The binding site on this Pseudomonas helix-turn-helix domain protein posed a problem of mixed chemistry. Along its helices and loops, aliphatic and aromatic side chains lay among charged and hydroxyl-bearing ones, so a binder had to cover nonpolar surface without leaving polar groups buried and unpaired.

Target sequence: MTPQSVNSDSPHAHMQPLGGLSSWQERRAKELMLREIGSCVRISEIAEQCNLSRSHFSRAFKKNTGCSPQDWLLRMKIEKAKSLLTTWIPITEVVYECGFADHSHFTRTFSRLEGVPPKVWRRAFHHVIASTHLQTPVINPGTPNRRVRESAADSLRQARAHELRA

Starting minibinder, 77 residues: MSEEEIKRELEEIAKLVKERLEELGYEAEVSWDYEKISETVFKVIIRIGDLEIEMPVWVPQAGGVFKDWKKLILEIQ

In silico complex, binder last:
Amino acid sequence: MTPQSVNSDSPHAHMQPLGGLSSWQERRAKELMLREIGSCVRISEIAEQCNLSRSHFSRAFKKNTGCSPQDWLLRMKIEKAKSLLTTWIPITEVVYECGFADHSHFTRTFSRLEGVPPKVWRRAFHHVIASTHLQTPVINPGTPNRRVRESAADSLRQARAHELRA
Amino acid sequence: MSEEEIKRELEEIAKLVKERLEELGYEAEVSWDYEKISETVFKVIIRIGDLEIEMPVWVPQAGGVFKDWKKLILEIQ
Repeated sequence: MTPQSVNSDSPHAHMQPLGGLSSWQERRAKELMLREIGSCVRISEIAEQCNLSRSHFSRAFKKNTGCSPQDWLLRMKIEKAKSLLTTWIPITEVVYECGFADHSHFTRTFSRLEGVPPKVWRRAFHHVIASTHLQTPVINPGTPNRRVRESAADSLRQARAHELRA
Repeated sequence: MSEEEIKRELEEIAKLVKERLEELGYEAEVSWDYEKISETVFKVIIRIGDLEIEMPVWVPQAGGVFKDWKKLILEIQ
């Protein structure tokens, strides 16, 4: 029998919660959820790969991450949706790629987690990119221009700065 | 898409952003970074002046995402 001391020297090896998943179990569970995010992911199947019952896995995962596996997966689906919303693919395709069964559930979940509907989020992102010039100095300032217009990107940056000061 | 291909795409995107902003008369500081999250997800970071864009990109869709980002750069005004 070979001694196993992998990752014992890692600075993060001592951050595991008592009664939670090992670092390997957490990494594997997250990897499976991220890989299979566009399909029907069964939490029980992920638990089996960790040699745990579904209920034990859910408790341990929550100890490690602060949320249930189902909630974690849902948040990752919305993160993937935002990535796809940066493109021009149809919203119906975003719903499919993120593993949602129907458009209404996707829209409600997205709106709850992000504060705005998916179409609004997409529009705001594209506006930020189109207004990127407002984030850079003018190379040739001798020509009159309209560079003082506030952009959505500047508004969001300013709001975040106020939150940090408050 | 391989990790090398992702890096090459990010470098191209940064170059295109810089070129587009300079065409419009702006000085551009553009950089990028990434972090491997899993075998299927990379977190990509693009910095353009004071703007920082950070988001996960799923490898199977990365090619389409980067292709559309290059088109989006043409809309910078």

All structures and binding effects described here were computed, and none was measured. Each step made substitutions in the baseline, the best design up to that point. Substituted residues always belong to the binder, and the partners they contact belong to the target.

## Step 1: M55L/V65I

Met55, in the binder's third strand, lay against target Ser83, Thr86 and Phe125, and Val65, in its second helix, touched Thr87. For the M55L/V65I variant, the predicted strength of binding grew, and it became the baseline. Leu55 packed only against Phe125, whereas Ile65 reached Ser83 and Leu84 as well as Thr87. The larger isoleucine may have covered the target helix better, although neither substitution was tested alone.

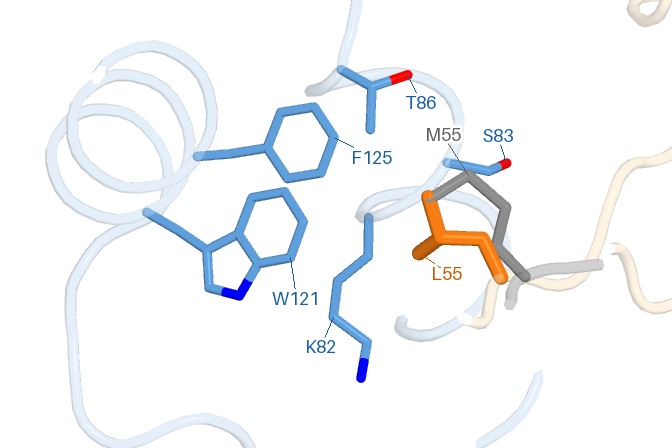
M55L near target Ser83, Thr86 and Phe125, with the old side chain gray, the new one orange and target residues blue. Each close-up shows one of several predicted models, with close polar atoms joined by dashes; the text goes by what most predictions agree on, which may be fewer bonds.

## Step 2: W58F/I76L

Trp58, in the third strand, hydrogen-bonded to the backbone of target Leu34 and rested against Leu34, Ile37 and Lys80. Ile76, near the C terminus, touched Ile129. The binder bearing W58F/I76L was predicted to underperform the baseline by a wide margin. No reliable complex emerged. Phenylalanine lacks the indole NH, so loss of that hydrogen bond was one plausible cause.

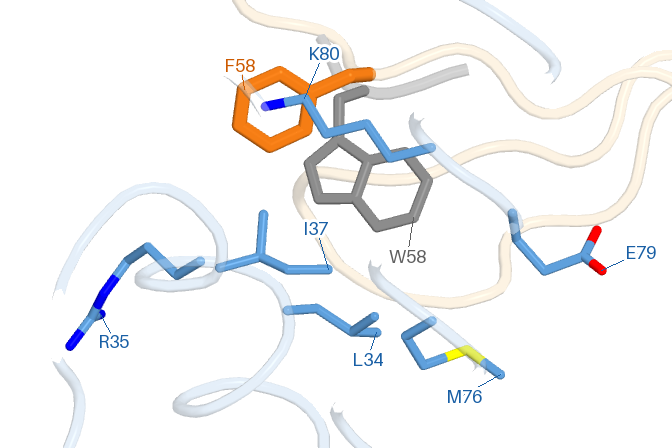
W58F, overlaid on the earlier pose, with target Leu34, Ile37 and Lys80.

## Step 3: E22D/Y26E

Glu22, in the first helix, had no stable partner, and loop residue Tyr26 lay against target His133. With E22D/Y26E, the complex was expected to form less readily. Asp22 remained unengaged and Glu26 still met His133, but the binder shifted on the target. A carboxylate may have suited this contact less well than a neutral side chain.

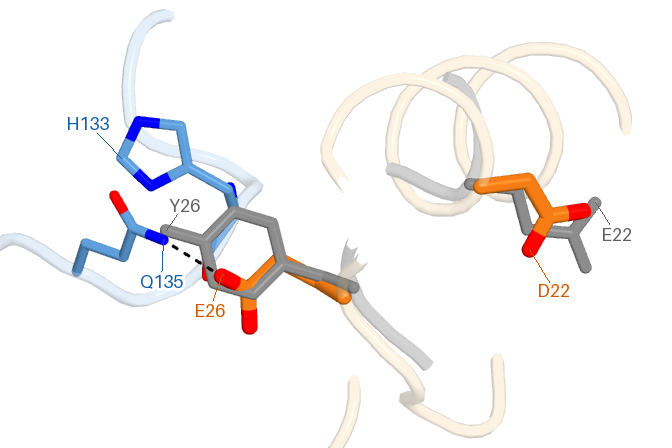
Y26E and E22D with target His133 and Gln135, the old binder overlaid on the new pose.

## Step 4: Y26F/E27Q

Tyr26 touched target His133, while its neighbor Glu27 made no lasting contact. In the model, the binder bearing Y26F/E27Q engaged the target about as tightly as the baseline did. Phe26 kept the His133 contact and Gln27 stayed free, suggesting that the tyrosine hydroxyl contributed little. The baseline was retained, as it was after every tie.

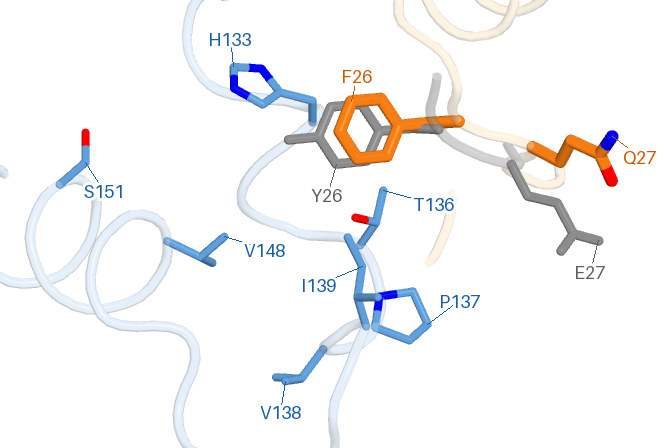
Y26F and E27Q near target His133, Thr136, Pro137 and Ile139.

## Step 5: P56I/Q61D/D68E/L72K

Third-strand Pro56 touched target Glu79 and bonded through its backbone to Ser83. In the second helix, Gln61 hydrogen-bonded to Lys80 and touched Leu84, Asp68 met Thr87 and Trp88, and Leu72 contacted Trp88, Phe125, His126 and Ile129. For the P56I/Q61D/D68E/L72K variant, predicted binding strength persisted.

In a shifted pose, Asp61 formed a salt bridge with target Lys80 but approached the like charge of Glu97. Ile56 lost the Ser83 bond, Glu68 kept only Thr87, and Lys72 kept only Trp88. Gains and losses may have cancelled.

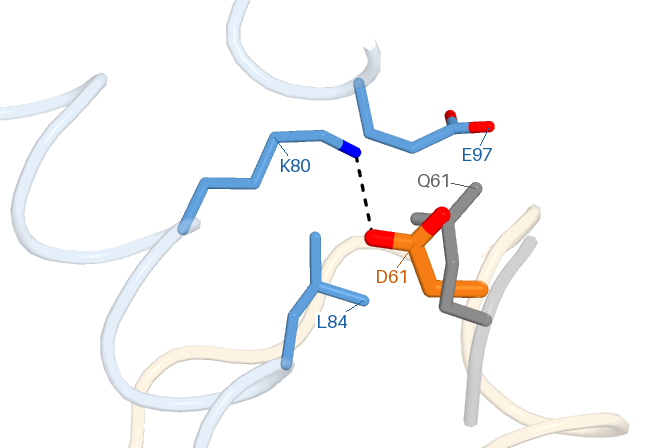
Q61D with target Lys80, Leu84 and Glu97.

## Step 6: E27G/E75K

Loop residue Glu27 lacked a steady partner, and Glu75, in the second helix, grazed target Trp88. The binder bearing E27G/E75K outperformed the baseline in the prediction and replaced it. Lys75 lay against Trp88, while Gly27 brushed Thr136, Pro137 and Ile139. Binder Ala28 gained contact with Thr136, and binder Asp50 formed a backbone hydrogen bond with Gln135. Lysine pairs well with aromatic rings and glycine may have let the loop settle, so either could have helped.

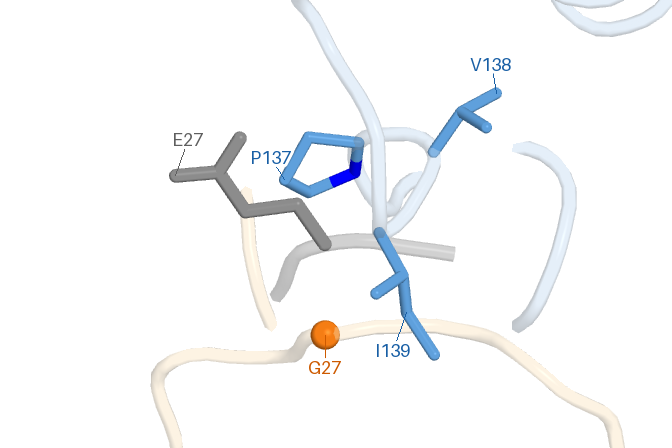
E27G beside target Pro137, Val138 and Ile139.

## Step 7: V41R/I53F/Q61S/Q77I

Strand residues Val41 and Ile53 touched target Leu34 and Phe125, respectively. Gln61 hydrogen-bonded to Lys80 and Glu97, and terminal Gln77 made a backbone bond with Ala130. With V41R/I53F/Q61S/Q77I, the complex was predicted to form far less readily. The binder could not be placed with confidence. Charge beside a leucine, crowding at target Phe125 and serine's short reach were all possible causes.

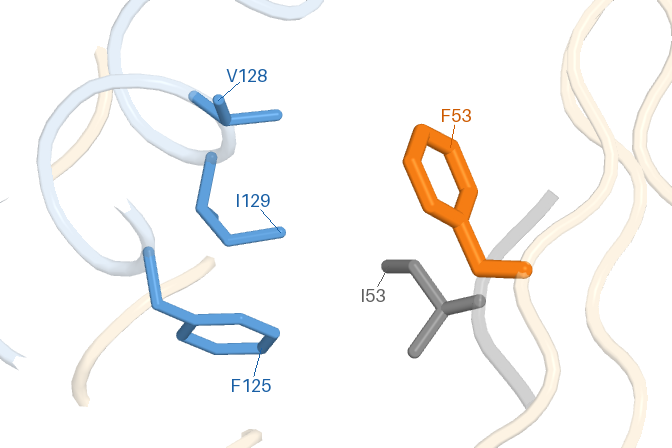
I53F, overlaid on the earlier pose, with target Phe125, Val128 and Ile129.

## Step 8: T40E/W58F

Loop residue Thr40 rested on target Arg35, and Trp58 donated its hydrogen bond to the Leu34 backbone. The binder bearing T40E/W58F was computed to engage the target far less tightly than the baseline did. Glu40 still touched Arg35, and Phe58 still met Leu34, Ile37 and Lys80, but the hydrogen bond was gone, as was that between binder Asp50 and target Gln135. Together with step 2, this suggested that aromatic packing could not replace the indole, although W58F was never made alone.

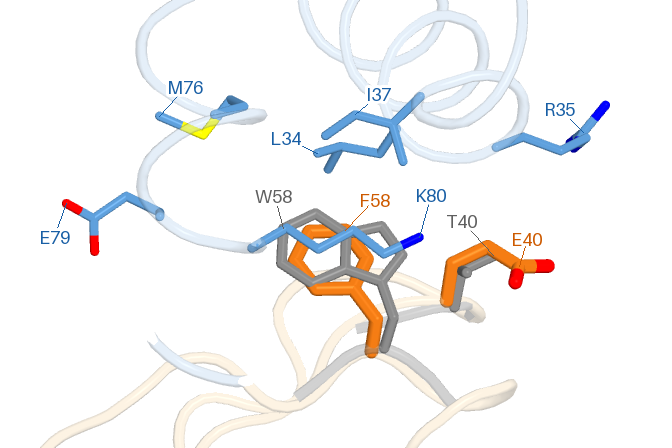
W58F and T40E with target Leu34, Arg35, Ile37 and Lys80.

## Step 9: T40G/L55F

Thr40 contacted target Arg35, while Leu55 now only skimmed Lys82, Ser83, Thr86 and Phe125. For the T40G/L55F variant, predicted binding strength shrank sharply. No dependable pose was available to explain this. Glycine might have loosened the loop, or the rigid ring might not have fitted where methionine and leucine had.

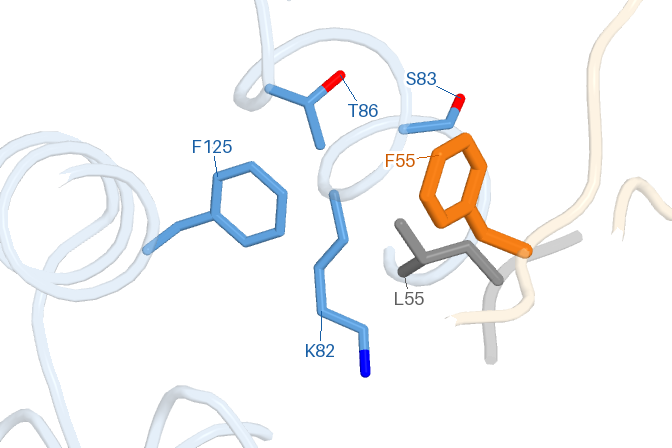
L55F with target Lys82, Ser83, Thr86 and Phe125.

## Step 10: G27K/E54S/P56N/G64L

Gly27 brushed the target loop around Pro137, and third-strand Glu54 had no stable partner. Pro56 met target Glu79 and Ser83, and Gly64, in the second helix, scarcely reached Thr87. The binder bearing G27K/E54S/P56N/G64L was predicted to outperform the baseline, and all four substitutions were carried forward.

Asn56 hydrogen-bonded to Glu79 while keeping the backbone bond to Ser83, and Leu64 covered Thr87 and Ile89. Lys27 and Ser54 made little or no contact, and the contacts of binder Ala28 and Asp50 gained in step 6 lapsed. The new polar bond and added nonpolar packing were the likeliest contributors, in unknown shares.

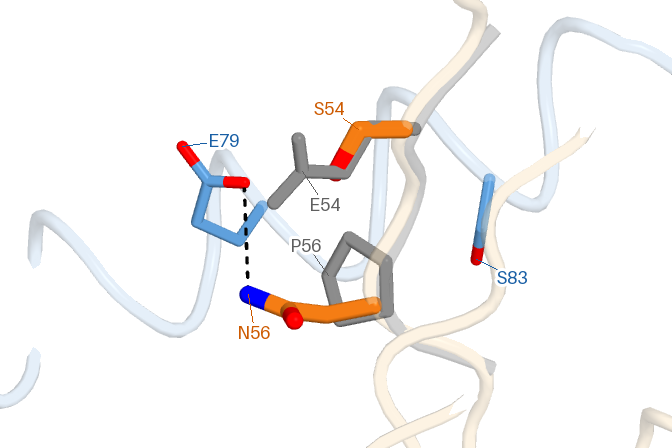
P56N and E54S with target Glu79 and Ser83.

## Step 11: K27Q/I37V/V41Y/L72F

Lys27 grazed target Thr136 and Pro137, first-strand Ile37 grazed Leu34, and Val41 packed against Leu34. Leu72 sat among Trp88, Phe125 and His126. With K27Q/I37V/V41Y/L72F, the complex was expected to form much less readily.

Gln27 reached target Ile139, Val37 lost contact, Tyr41 added Met76, and Phe72 traded Phe125 for Ile129 and Ala130. Meanwhile binder Trp58 lost its hydrogen bond, and binder Ile53 left Phe125. The larger rings may have made their contacts at the expense of more valuable ones.

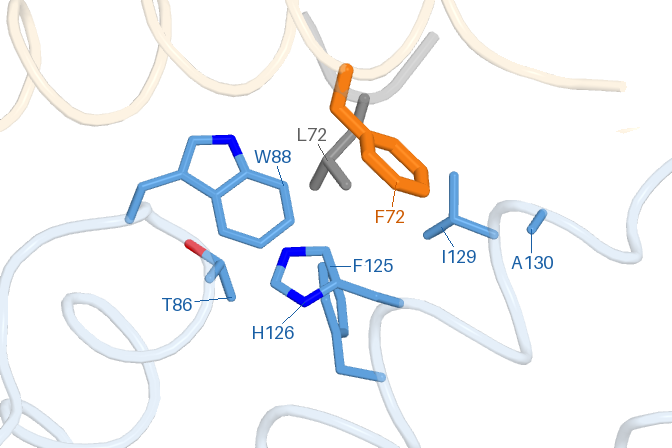
L72F among target Trp88, Phe125, His126, Ile129 and Ala130.

## Step 12: Y26T/I65L

Tyr26 lay against target His133, and Ile65 against Ser83 and Thr87. The binder bearing Y26T/I65L was modelled as engaging the target about as tightly as the baseline did. Leu65 kept both partners. Thr26 only brushed His133 and Thr136, but binder Leu24 and Gln77 gained contacts with His133, perhaps compensating for the missing ring.

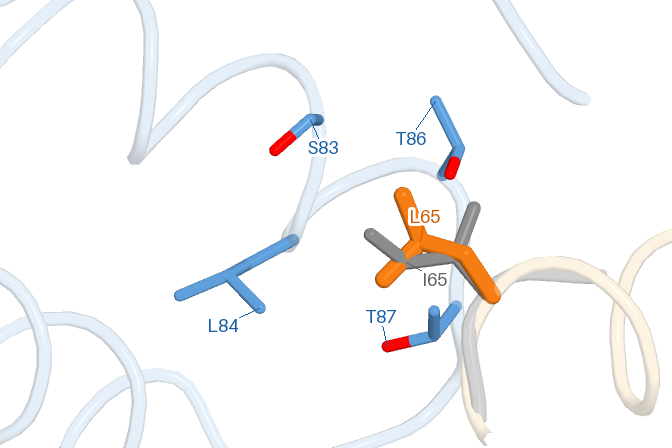
I65L with target Ser83, Leu84, Thr86 and Thr87.

## Step 13: Y26I/N56A/I65L/W69F

Tyr26 and Ile65 had the partners just described. The side chain of Asn56 hydrogen-bonded to target Glu79, and that of second-helix Trp69 to Thr86. For the Y26I/N56A/I65L/W69F variant, computed binding strength fell steeply. The binder's placement was uncertain. Since step 12 had tolerated changes at positions 26 and 65, removal of the hydrogen-bond donors was the likelier cause, particularly at Trp69, as earlier designs had managed without Asn56.

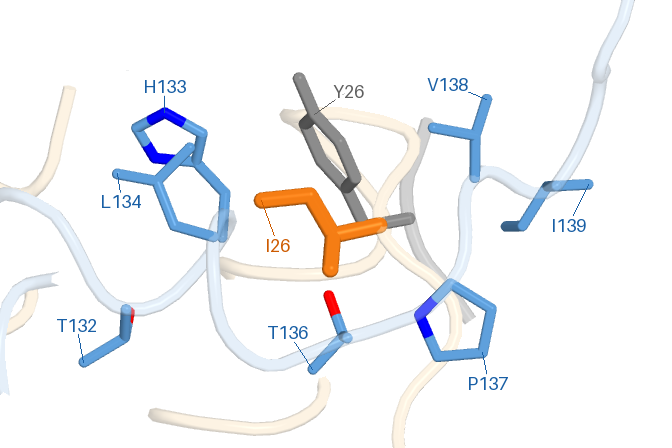
Y26I, overlaid on the earlier pose, near target Thr132, His133 and Thr136.

## Step 14: I53V/D68E

Ile53 touched target Phe125, while Asp68 lay against Thr87 and Trp88 and hydrogen-bonded to the Trp88 backbone. The binder bearing I53V/D68E was predicted to perform like the baseline. Val53 still reached Phe125, but Glu68 kept only Thr87. Binder Ile65 lost Thr87, and binder Lys71 and Leu72 lost Trp88. The contacts did not explain why these losses cost so little.

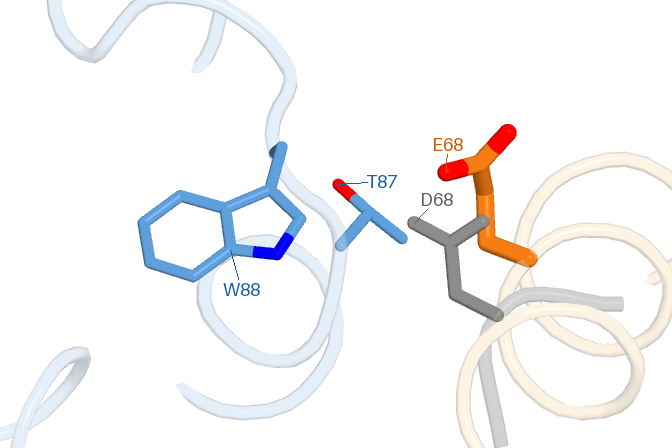
D68E with target Thr87 and Trp88.

## Step 15: L21F/K27R

Leu21, in the first helix, rested on target Thr132, and Lys27 lightly touched Thr136 and Pro137. With L21F/K27R, the complex was expected to form about as readily. Phe21 added His133 and Thr136, Arg27 grazed Ile139, and binder Leu24, Ile76 and Gln77 also engaged His133. Extra contact along this edge apparently offered little.

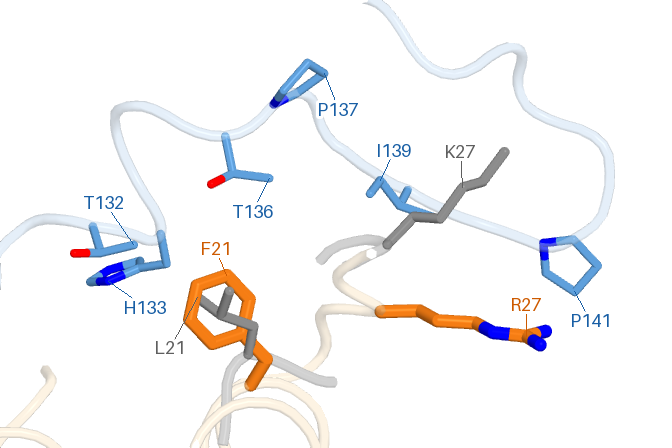
L21F and K27R near target Thr132, His133, Thr136 and Ile139.

## Step 16: D50E/L51W/I65L/I76V

Loop residue Asp50 had no lasting partner, and third-strand Leu51 touched target Val128 and Gln135. Ile65 met Ser83 and Thr87, and Ile76 met Ile129. The binder bearing D50E/L51W/I65L/I76V was predicted to engage the target less tightly than the baseline did.

The pose moved. Leu65 kept its partners and Glu50 brushed target Asn140 and Pro144, but Trp51 retained only Val128, Val76 disengaged, and binder Gln61 lost its bond to Lys80. Excess bulk at position 51 or insufficient reach at 76 could have been responsible.

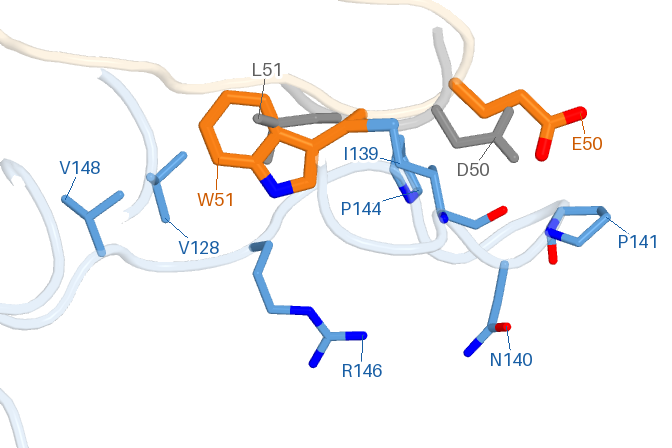
L51W and D50E near target Val128, Asn140 and Pro144, the old binder overlaid on the new pose.

## Step 17: I65T/K71M

In the second helix, Ile65 covered target Ser83 and Thr87, and Lys71 lay against Trp88. For the I65T/K71M variant, predicted binding strength shrank. Thr65 made only glancing contacts, Met71 made no stable ones, and binder Ile53 left Phe125. Reduced nonpolar bulk at position 65, loss of a cation beside the target's indole, or both may have weakened the fit.

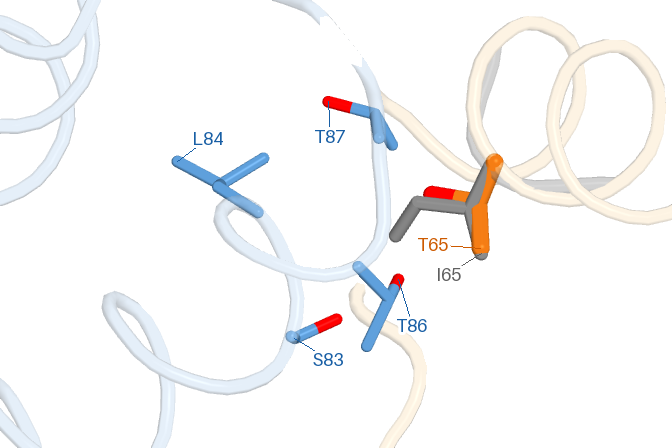
I65T with target Ser83, Leu84, Thr86 and Thr87.

## The resulting design and the target's preferences

The best design was that of step 10, which was predicted to bind far better than the start. It carried E27K/E54S/M55L/P56N/G64L/V65I/E75K.

Final sequence: MSEEEIKRELEEIAKLVKERLEELGYKAEVSWDYEKISETVFKVIIRIGDLEISLNVWVPQAGLIFKDWKKLILKIQ

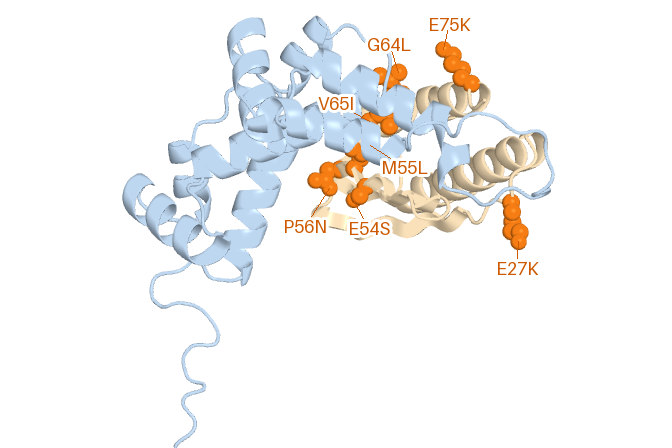
The whole final complex, with the target pale blue, the binder pale orange and side chains that differ from the start as orange spheres.

The predictions favored a binder whose third strand and second helix combined hydrogen bonds with aliphatic packing. The best-supported requirement was binder Trp58, bonded to the backbone of target Leu34, since every variant that lost this bond fared far worse. The favored design also paired binder Trp69 with target Thr86, Asn56 with Glu79, and Gln61 with Lys80 and Glu97, although positions 56 and 61 accepted some alternatives.

Around these bonds, the predictions favored leucine at binder position 64 and isoleucine or leucine at 65, over target Thr87. They also favored medium-sized aliphatic residues at 53, 55 and 72 around target Phe125, and lysines at 71 and 75 near Trp88. Binder positions 21, 26, 27 and 68 were more permissive.

The predictions argued against replacing either interface tryptophan with phenylalanine, introducing large aromatics at binder positions 41, 51, 53, 55 or 72, and placing glutamate at 26 or threonine at 65. Because every step combined substitutions, each of these preferences remained an inference.